# Refining a nanobody against a Colwellia NTF2 fold protein

The surface covered by this nanobody combines one face of a helix, a short strand and the neighboring loops, with charged side chains around a partly nonpolar patch. It belongs to an NTF2 fold domain-containing protein from an unclassified Colwellia. All structures and effects on binding described here come from computer prediction, and none has been measured.

Target sequence: MKILSIYALFVLLTLSFNASSEEVEIESRSHTTADGVTYVQKLALELTDLEATPKFDPSKEVVPISIKEAINLATTLYTQKIQREEFALGNISLNRFPHYKYRDKWFYQIEVIGNPFKGEPSVLLAVLLNGKVVMSVADGT

Starting nanobody: EVQLVESGGGVVQPGGSLRLSCVASRIISSNPTMAWYRQTPGNQRDWLATIMGESTTIYADSVKGRFTVSRDNAKNTVYLQMNSLRPEDTALYYCRDLYNDYWGQGTLVTVSS

In silico complex, binder last:
């Protein structure tokens, strides 16, 4: 009986796998252009990616992804999505997730400064300690 | 338009070994960041291991020392070597492209006597 239901449960599990798309915002930043247009950049993670992030205690452990590796992951995603090679690094920090449920999980926040004279955006990137990278998206008019 | 196909799942006895493969339908990038996950019924997908850059690997605590991720870029293939398998390793195993969010269909691993 248990063995027969295992296959049925795994089949049902693959069907339900696509239902979870809840996002969690971890950072929001407003920008105002020189001609007065305001937009908001949001750095958000799918809940499943947040939950899959390994726990980490920076007072007791060596971070599993070095700063150099985190920068490489972030800038690779930036150049891939923006398709630009010229950029500057802004602030780099190792942050705790802001949600109380996930305060034992950390991520790198990396700012990449694009060239505004070429229309290249500046963005925030999160590098999770399992190697997942997400880039901020603009939300506004 | 990139498809990821896992293979190598099957039934194995406790203490046994199994090697999973994840083949990409085309080149994603040089040294793509690829990860393995697993899922049991009624639970969320658990992250297991990631391979990034030329040789950097990281593992979840639950599989450290038993599982090894590797790749063969000439074949667009990532591997998960699973040793000292336990009944709790029974799951549907997925590979994922962490940049583009491509997922494979999964390959079933059953650890039972």
């Amino acid at each position: 009986m248990k063995i027969l239901s295992i296959y049925a449960l795994f089949v049902l599990l693959t069907l339900s796998f696509n239902a979870s798309s809840e996002e969690v915002e971890i950072e929001s930043r407003s920008h105002t252009t020189a001609d007065g247009v305001t937009y908001v950049q949001k750095l958000a993670l799918e809940l499943t990616d947040l939950e899959a992030t390994p726990k980490f205690d920076p007072s007791k452990e060596v971070v599993p992804i070095s700063i150099k590796e985190a920068i490489n992951l972030a800038t690779t995603l930036y150049t891939q999505k923006i398709q630009r090679e010229e950029f500057a690094l802004g602030n780099i920090s190792l942050n705790r997730f802001p949600h109380y449920k996930y305060r034992d999980k950390w991520f790198y926040q990396i700012e990449v400064i694009g060239n505004p004279f070429k229309g290249e955006p500046s963005v925030l990137l999160a590098v999770l300690l399992n190697g997942k990278v997400v880039m901020s998206v603009a939300d506004g008019t | 338009e990139v498809q990821l196909v896992e293979s190598g799942g099957g039934v194995v006895q406790p203490g046994g070994s199994l090697r999973l493969s994840c083949v990409a339908s085309r080149i994603i990038s040089s040294n793509p960041t690829m990860a393995w996950y697993r899922q049991t019924p009624g639970n969320q997908r658990d992250w297991l291991a990631t391979i990034m850059g030329e040789s950097t690997t990281i593992y979840a605590d639950s599989v450290k020392g038993r599982f090894t991720v590797s790749r063969d870029n000439a074949k667009n293939t990532v591997y998960l070597q699973m040793n000292s398998l336990r009944p709790e390793d029974t799951a549907l195993y997925y590979c994922r492209d962490l940049y583009n969010d491509y997922w494979g269909q999964g390959t079933l691993v059953t650890v039972s006597s």

Numbering runs sequentially along each chain, without an antibody numbering scheme. Initially, the binder's CDR2 loop lies against target P64, I65, E69 and N130, while CDR3 reaches D49, the helix around L73 and the strand from G131 to V133. The framework adds contacts, some with the target's N-terminal segment. Every mutation is made in the binder, and each mutant is built from and compared with the best design so far, called the current lead.

## T33F, T56H, I58F and Y99I

Binder T33 grazes target L73 and G131, T56 hydrogen-bonds to E69, and I58 rests on P64, I65 and N130. Y99 lies against L73, T76 and V133 and hydrogen-bonds to the L73 backbone. Together, the mutations are predicted to reduce affinity sharply. No reliable pose emerges. Three new rings may crowd the interface, but no single mutation can be blamed.

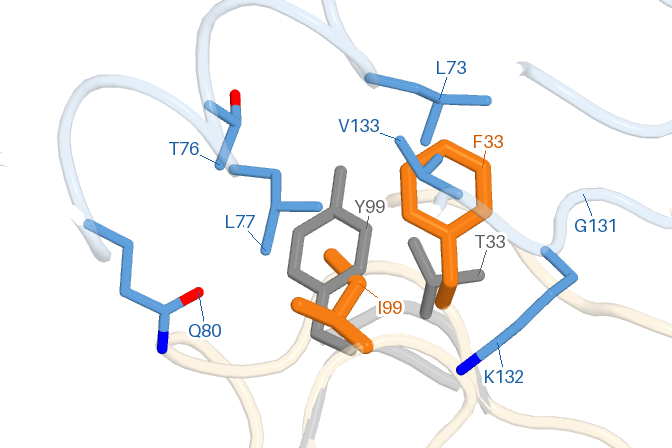
Y99I and T33F overlaid on the earlier pose near target L73, T76 and V133, with old side chains gray, new ones orange and target residues blue. In every panel, a dashed line is a polar contact in that particular model; a bond that most other predictions lack is treated as absent in the text.

## T50R, I58V, L98G and Y99R

Binder T50 hydrogen-bonds to the backbone of target N130, and L98 covers G131 and K132. I58 and Y99 retain their starting contacts. With these four mutations, the modelled complex seems much more loosely bound, and its arrangement is uncertain. Removing the leucine side chain while bringing two arginines to a largely uncharged surface is a plausible cause.

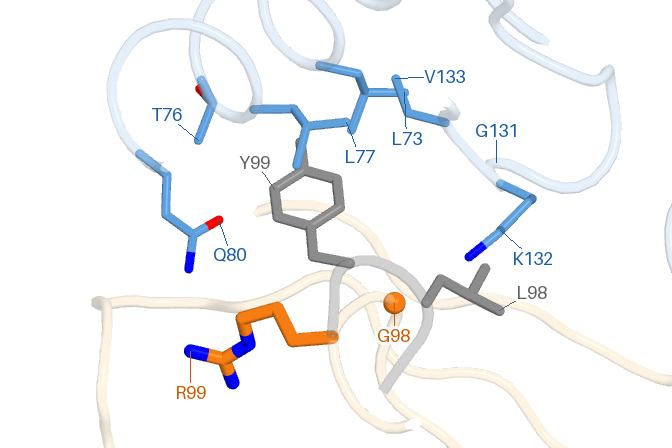
Y99R and L98G overlaid on the earlier pose near target L73, T76, G131 and K132.

## Y99F

This mutation removes only the hydroxyl through which binder Y99 bonds to the target's L73 backbone. Given Y99F, the binder is predicted to bind better. The ring keeps L73, T76 and V133 and now also meets L77, although binder T50 and L108 lose packing against N130 and F10, respectively. A buried hydroxyl must repay the cost of shedding water, and this mostly nonpolar patch probably suits a plain ring better. The mutant becomes the current lead.

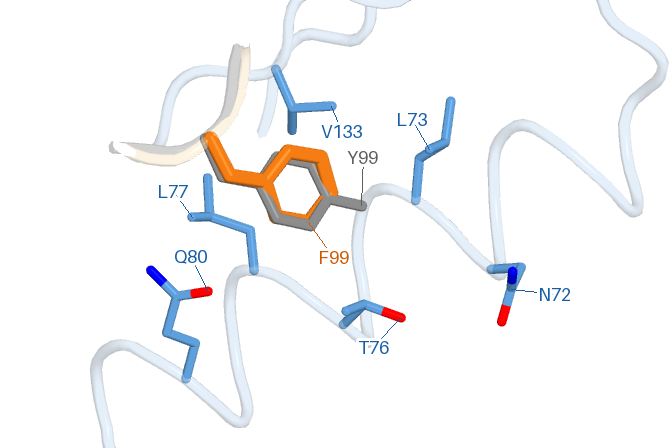
Y99F among target L73, T76, L77 and V133.

## T56Y, I58V, F99W and N100D

In the current lead, T56 bonds to target E69, I58 touches P64, I65 and N130, F99 occupies the nonpolar patch, and N100 hydrogen-bonds to Q80. This combination is predicted to reduce affinity. Y56 gains hydrogen bonds to the P64 and S66 backbone, and D100 forms a salt bridge with K81. However, V58 loses I65 and W99 loses L73 and V133. The new polar contacts may not compensate for poorer packing.

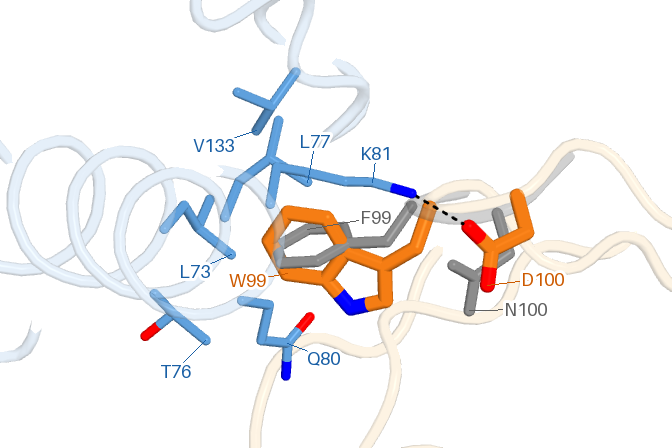
F99W and N100D beside target T76, L77, Q80 and K81.

## T56S

Binder T56 both presses against target E69 and hydrogen-bonds to it. With T56S, the modelled complex seems about as tightly bound. Serine keeps the hydrogen bond and gives up the packing, suggesting that the threonine methyl contributes little. The current lead keeps T56.

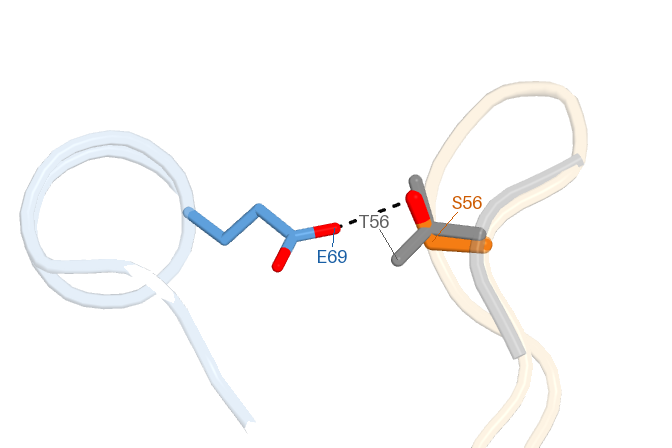
T56S next to target E69.

## D101Y

Binder D101 forms a salt bridge with target K132. If the binder is given D101Y, it is expected to bind far worse. The complex can no longer be placed with confidence. A bulky neutral ring probably removes the charge pairing without offering a useful substitute.

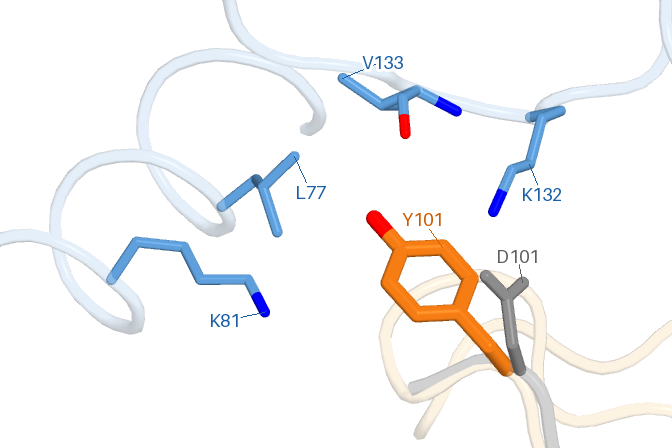
D101Y overlaid on the earlier pose near target K81, K132 and V133.

## R96M, L98Y, F99L and N100H

These mutations span CDR3, where R96 pairs with target D49, L98 covers G131 and K132, F99 fills the nonpolar patch and N100 bonds to Q80. They are predicted to reduce affinity greatly. The pose shifts: M96 has no stable partner, L99 loses L73 and V133, and H100 only brushes Q80. Y98 stays on the strand, but binder D101 parts from K132. Losing both salt bridges may explain much of the decline.

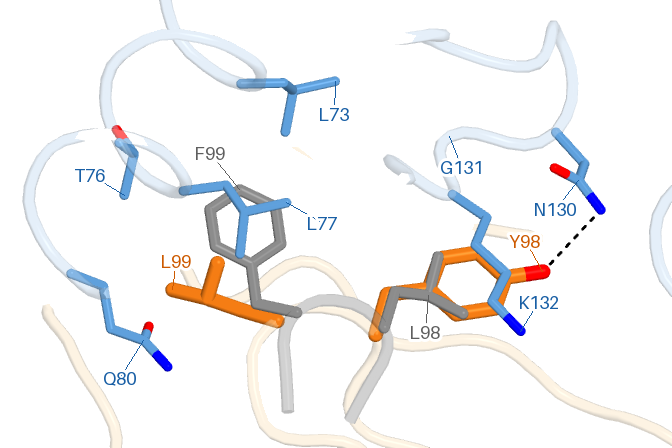
F99L and L98Y near target T76, L77, Q80, G131 and K132.

## T33L, R96W, F99E and N100Y

Binder T33 lies lightly against target L73 and G131, while R96, F99 and N100 engage D49, the nonpolar patch and Q80. With these mutations, the modelled complex seems far more loosely bound. The nanobody docks differently, with L33 on K132 and W96 on A52. E99 scarcely reaches K132, and Y100 finds no lasting contact. A carboxylate is probably a poor match for the nonpolar patch, though the lost polar contacts could matter as much.

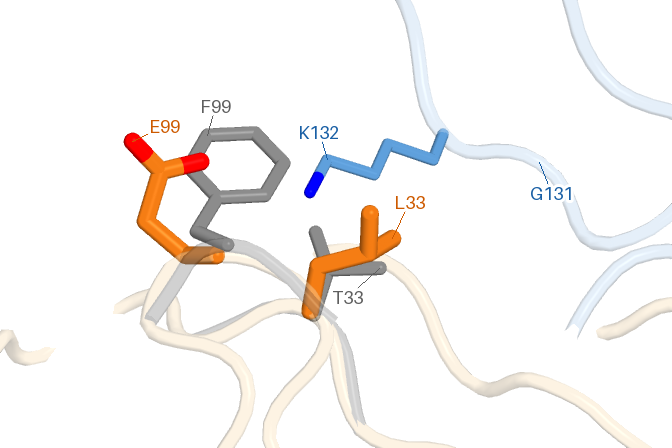
F99E and T33L near target G131 and K132, with the old binder overlaid on the new pose.

## P32N

Binder P32, in CDR1, has no consistent contact with the target. Given P32N, the binder is predicted to bind worse. N32 just reaches target Q80, and binder T56 loses its hydrogen bond to E69. These small changes do not clearly explain the result. Proline restricts the backbone, so it may help by holding the loop in shape.

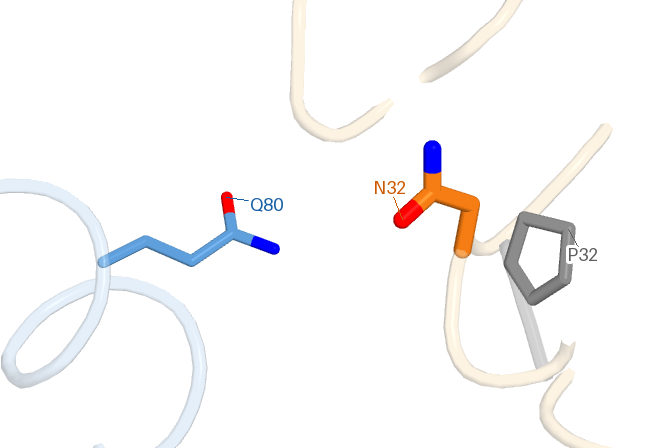
P32N near target Q80.

## R96F

Binder R96 forms a salt bridge with target D49, while lying close to the like charge of K132. R96F is predicted to reduce affinity sharply. F96 only skims K132, and the hydrogen bonds from binder T56 to E69 and from the L98 backbone to K132 disappear, despite added packing elsewhere. This single mutation suggests that pairing with D49 outweighs any repulsion from K132.

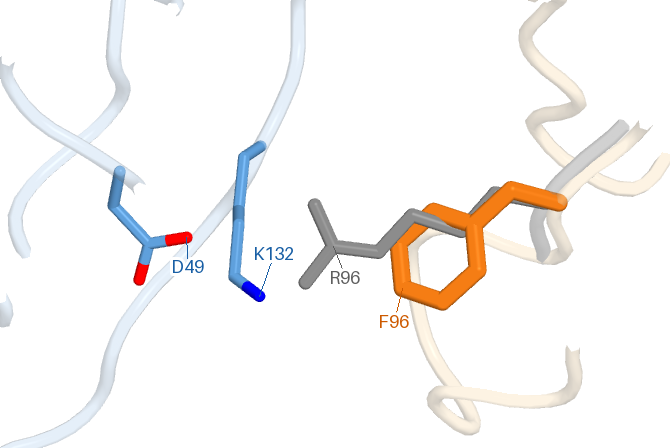
R96F beside target D49 and K132.

## L98Y

Binder L98 rests on target G131 and K132, and its backbone hydrogen-bonds to K132. With L98Y, the modelled complex seems just as tightly bound. Tyrosine preserves these contacts and adds packing and hydrogen bonds at N130, while binder T56 loses its bond to E69. Gains and losses may cancel, and the site evidently has room for a ring. L98 stays in the current lead.

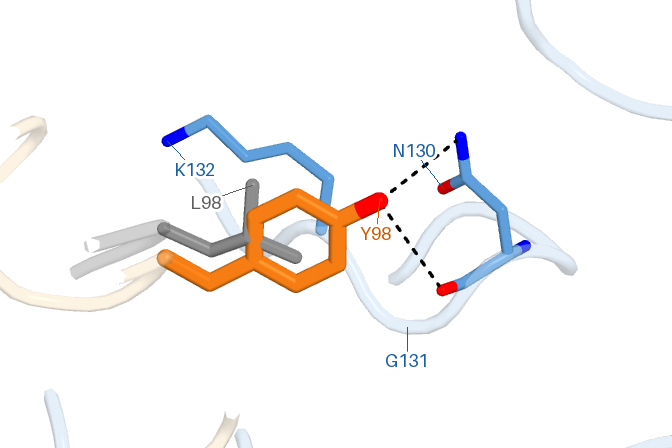
L98Y along target N130, G131 and K132.

## N100P

Binder N100 hydrogen-bonds to target Q80. If the binder is given N100P, it is expected to bind much worse. No dependable pose is found. Proline removes the side-chain amide and constrains the backbone, which may also displace the neighboring F99 and D101.

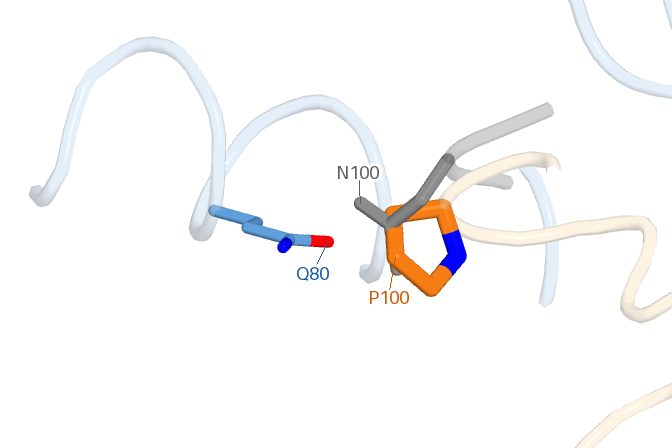
N100P overlaid near target Q80.

## I58V

Binder I58 touches target P64, I65 and N130. On its own, I58V is predicted to preserve affinity. The shorter side chain loses I65, but the pose shifts, bringing binder W47 against A52 and M52 against E69. These contacts may offset the loss. The current lead is unchanged.

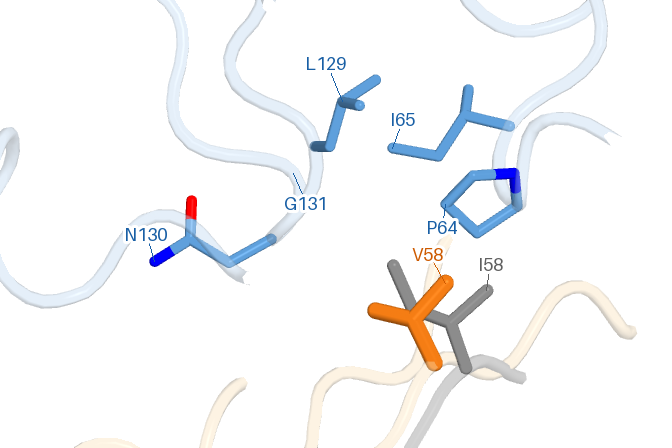
I58V near target P64, I65 and N130.

## T33P, M52L, T56S and I58V

Binder T33 makes glancing contact with target L73 and G131, and M52 lies on I65 and L73. T56 bonds to E69, and I58 touches P64, I65 and N130. With all four mutations, the modelled complex seems more tightly bound. P33 now sits against L73, L52 keeps I65, S56 barely reaches E69, and V58 retains P64 and N130.

T56S and I58V each made little difference alone, which points to T33P, M52L or an effect of the combination. Proline may stiffen CDR1 while supplying nonpolar contact, but its contribution is not isolated. All four mutations are carried into the new current lead.

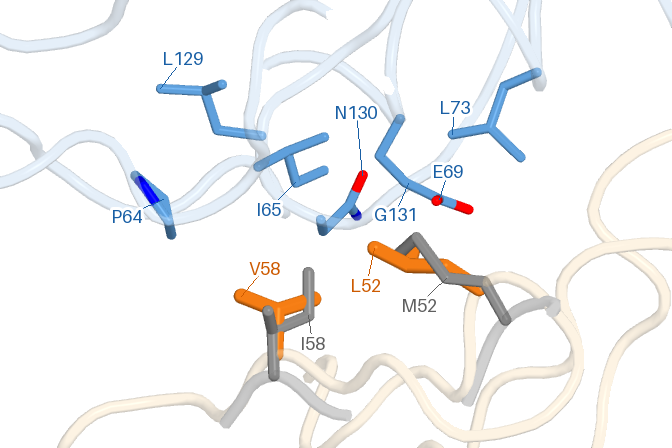
I58V and M52L near target P64, I65, L73 and N130.

## V58Y, R96N, F99L and N100Q

Binder V58 rests on target P64 and N130, while R96, F99 and N100 hold D49, the nonpolar patch and Q80. Given these mutations, the binder is predicted to bind far worse. Y58 trades N130 for I65, L99 touches the same residues as phenylalanine, and Q100 still bonds to Q80. N96, however, has no stable partner. The missing D49 salt bridge is the likeliest cause, in keeping with R96F, though the other mutations may contribute.

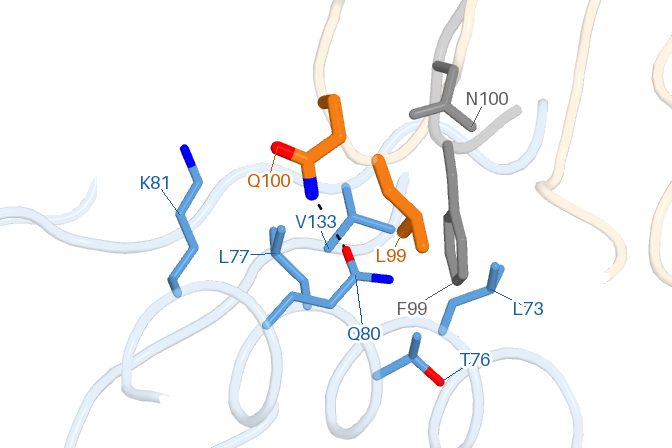
F99L and N100Q beside target L73, T76, L77, Q80 and V133.

## D101K

This mutation reverses the charge that pairs binder D101 with target K132. D101K is predicted to leave affinity about the same. The lysine forms salt bridges with target E23 and E46 instead. The binder's L98 and N100 backbones gain hydrogen bonds to V133 and K132, while V58 loses its packing. Unlike tyrosine, lysine finds alternative charged partners, which probably explains the tolerance. D101 is retained.

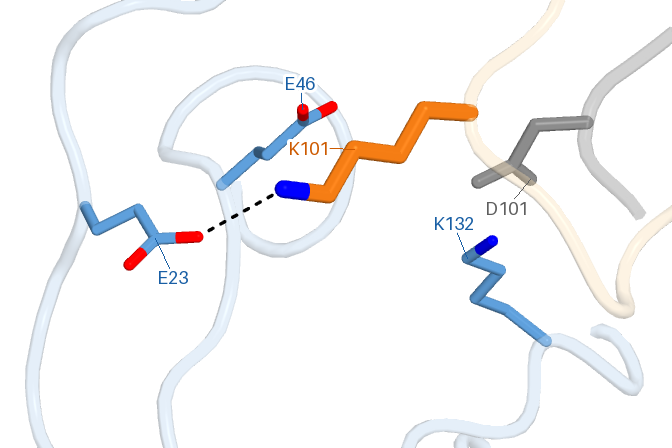
D101K with target E23, E46 and K132.

## What this target wants from a binder

The best design carries T33P, M52L, T56S, I58V and Y99F. It is predicted to bind far better than the starting nanobody, and its interface is modelled with confidence.

Final nanobody: EVQLVESGGGVVQPGGSLRLSCVASRIISSNPPMAWYRQTPGNQRDWLATILGESSTVYADSVKGRFTVSRDNAKNTVYLQMNSLRPEDTALYYCRDLFNDYWGQGTLVTVSS

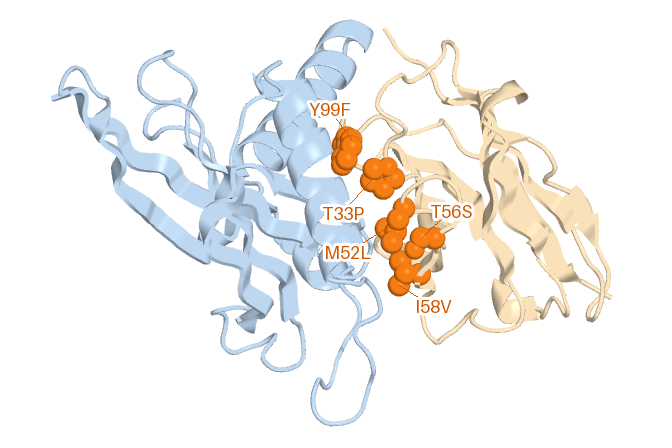
The whole final complex, with the target pale blue, the binder pale orange and the mutated side chains shown as orange spheres.

The predictions favor an interface carried mainly by CDR3. Binder position 96 calls for arginine opposite target D49, since every mutant replacing it fares much worse. Position 99 favors phenylalanine against L73, T76, L77 and V133. Position 98 accepts leucine or tyrosine over G131 and K132, and position 101 accepts either charge when an opposite partner is within reach. The N100 amide bonds to target Q80, as does binder S30 in the final design.

Around this core, the predictions favor keeping P32 and using compact side chains: P33 on target L73, L52 on I65, and V58 on P64 and N130. Binder W47 and T50 also hold N130, while the hydrogen bond from position 56 to E69 appears dispensable. The predictions argue against removing R96, putting proline at 100 or tyrosine at 101, and, less conclusively, placing a charge or a larger ring at 99.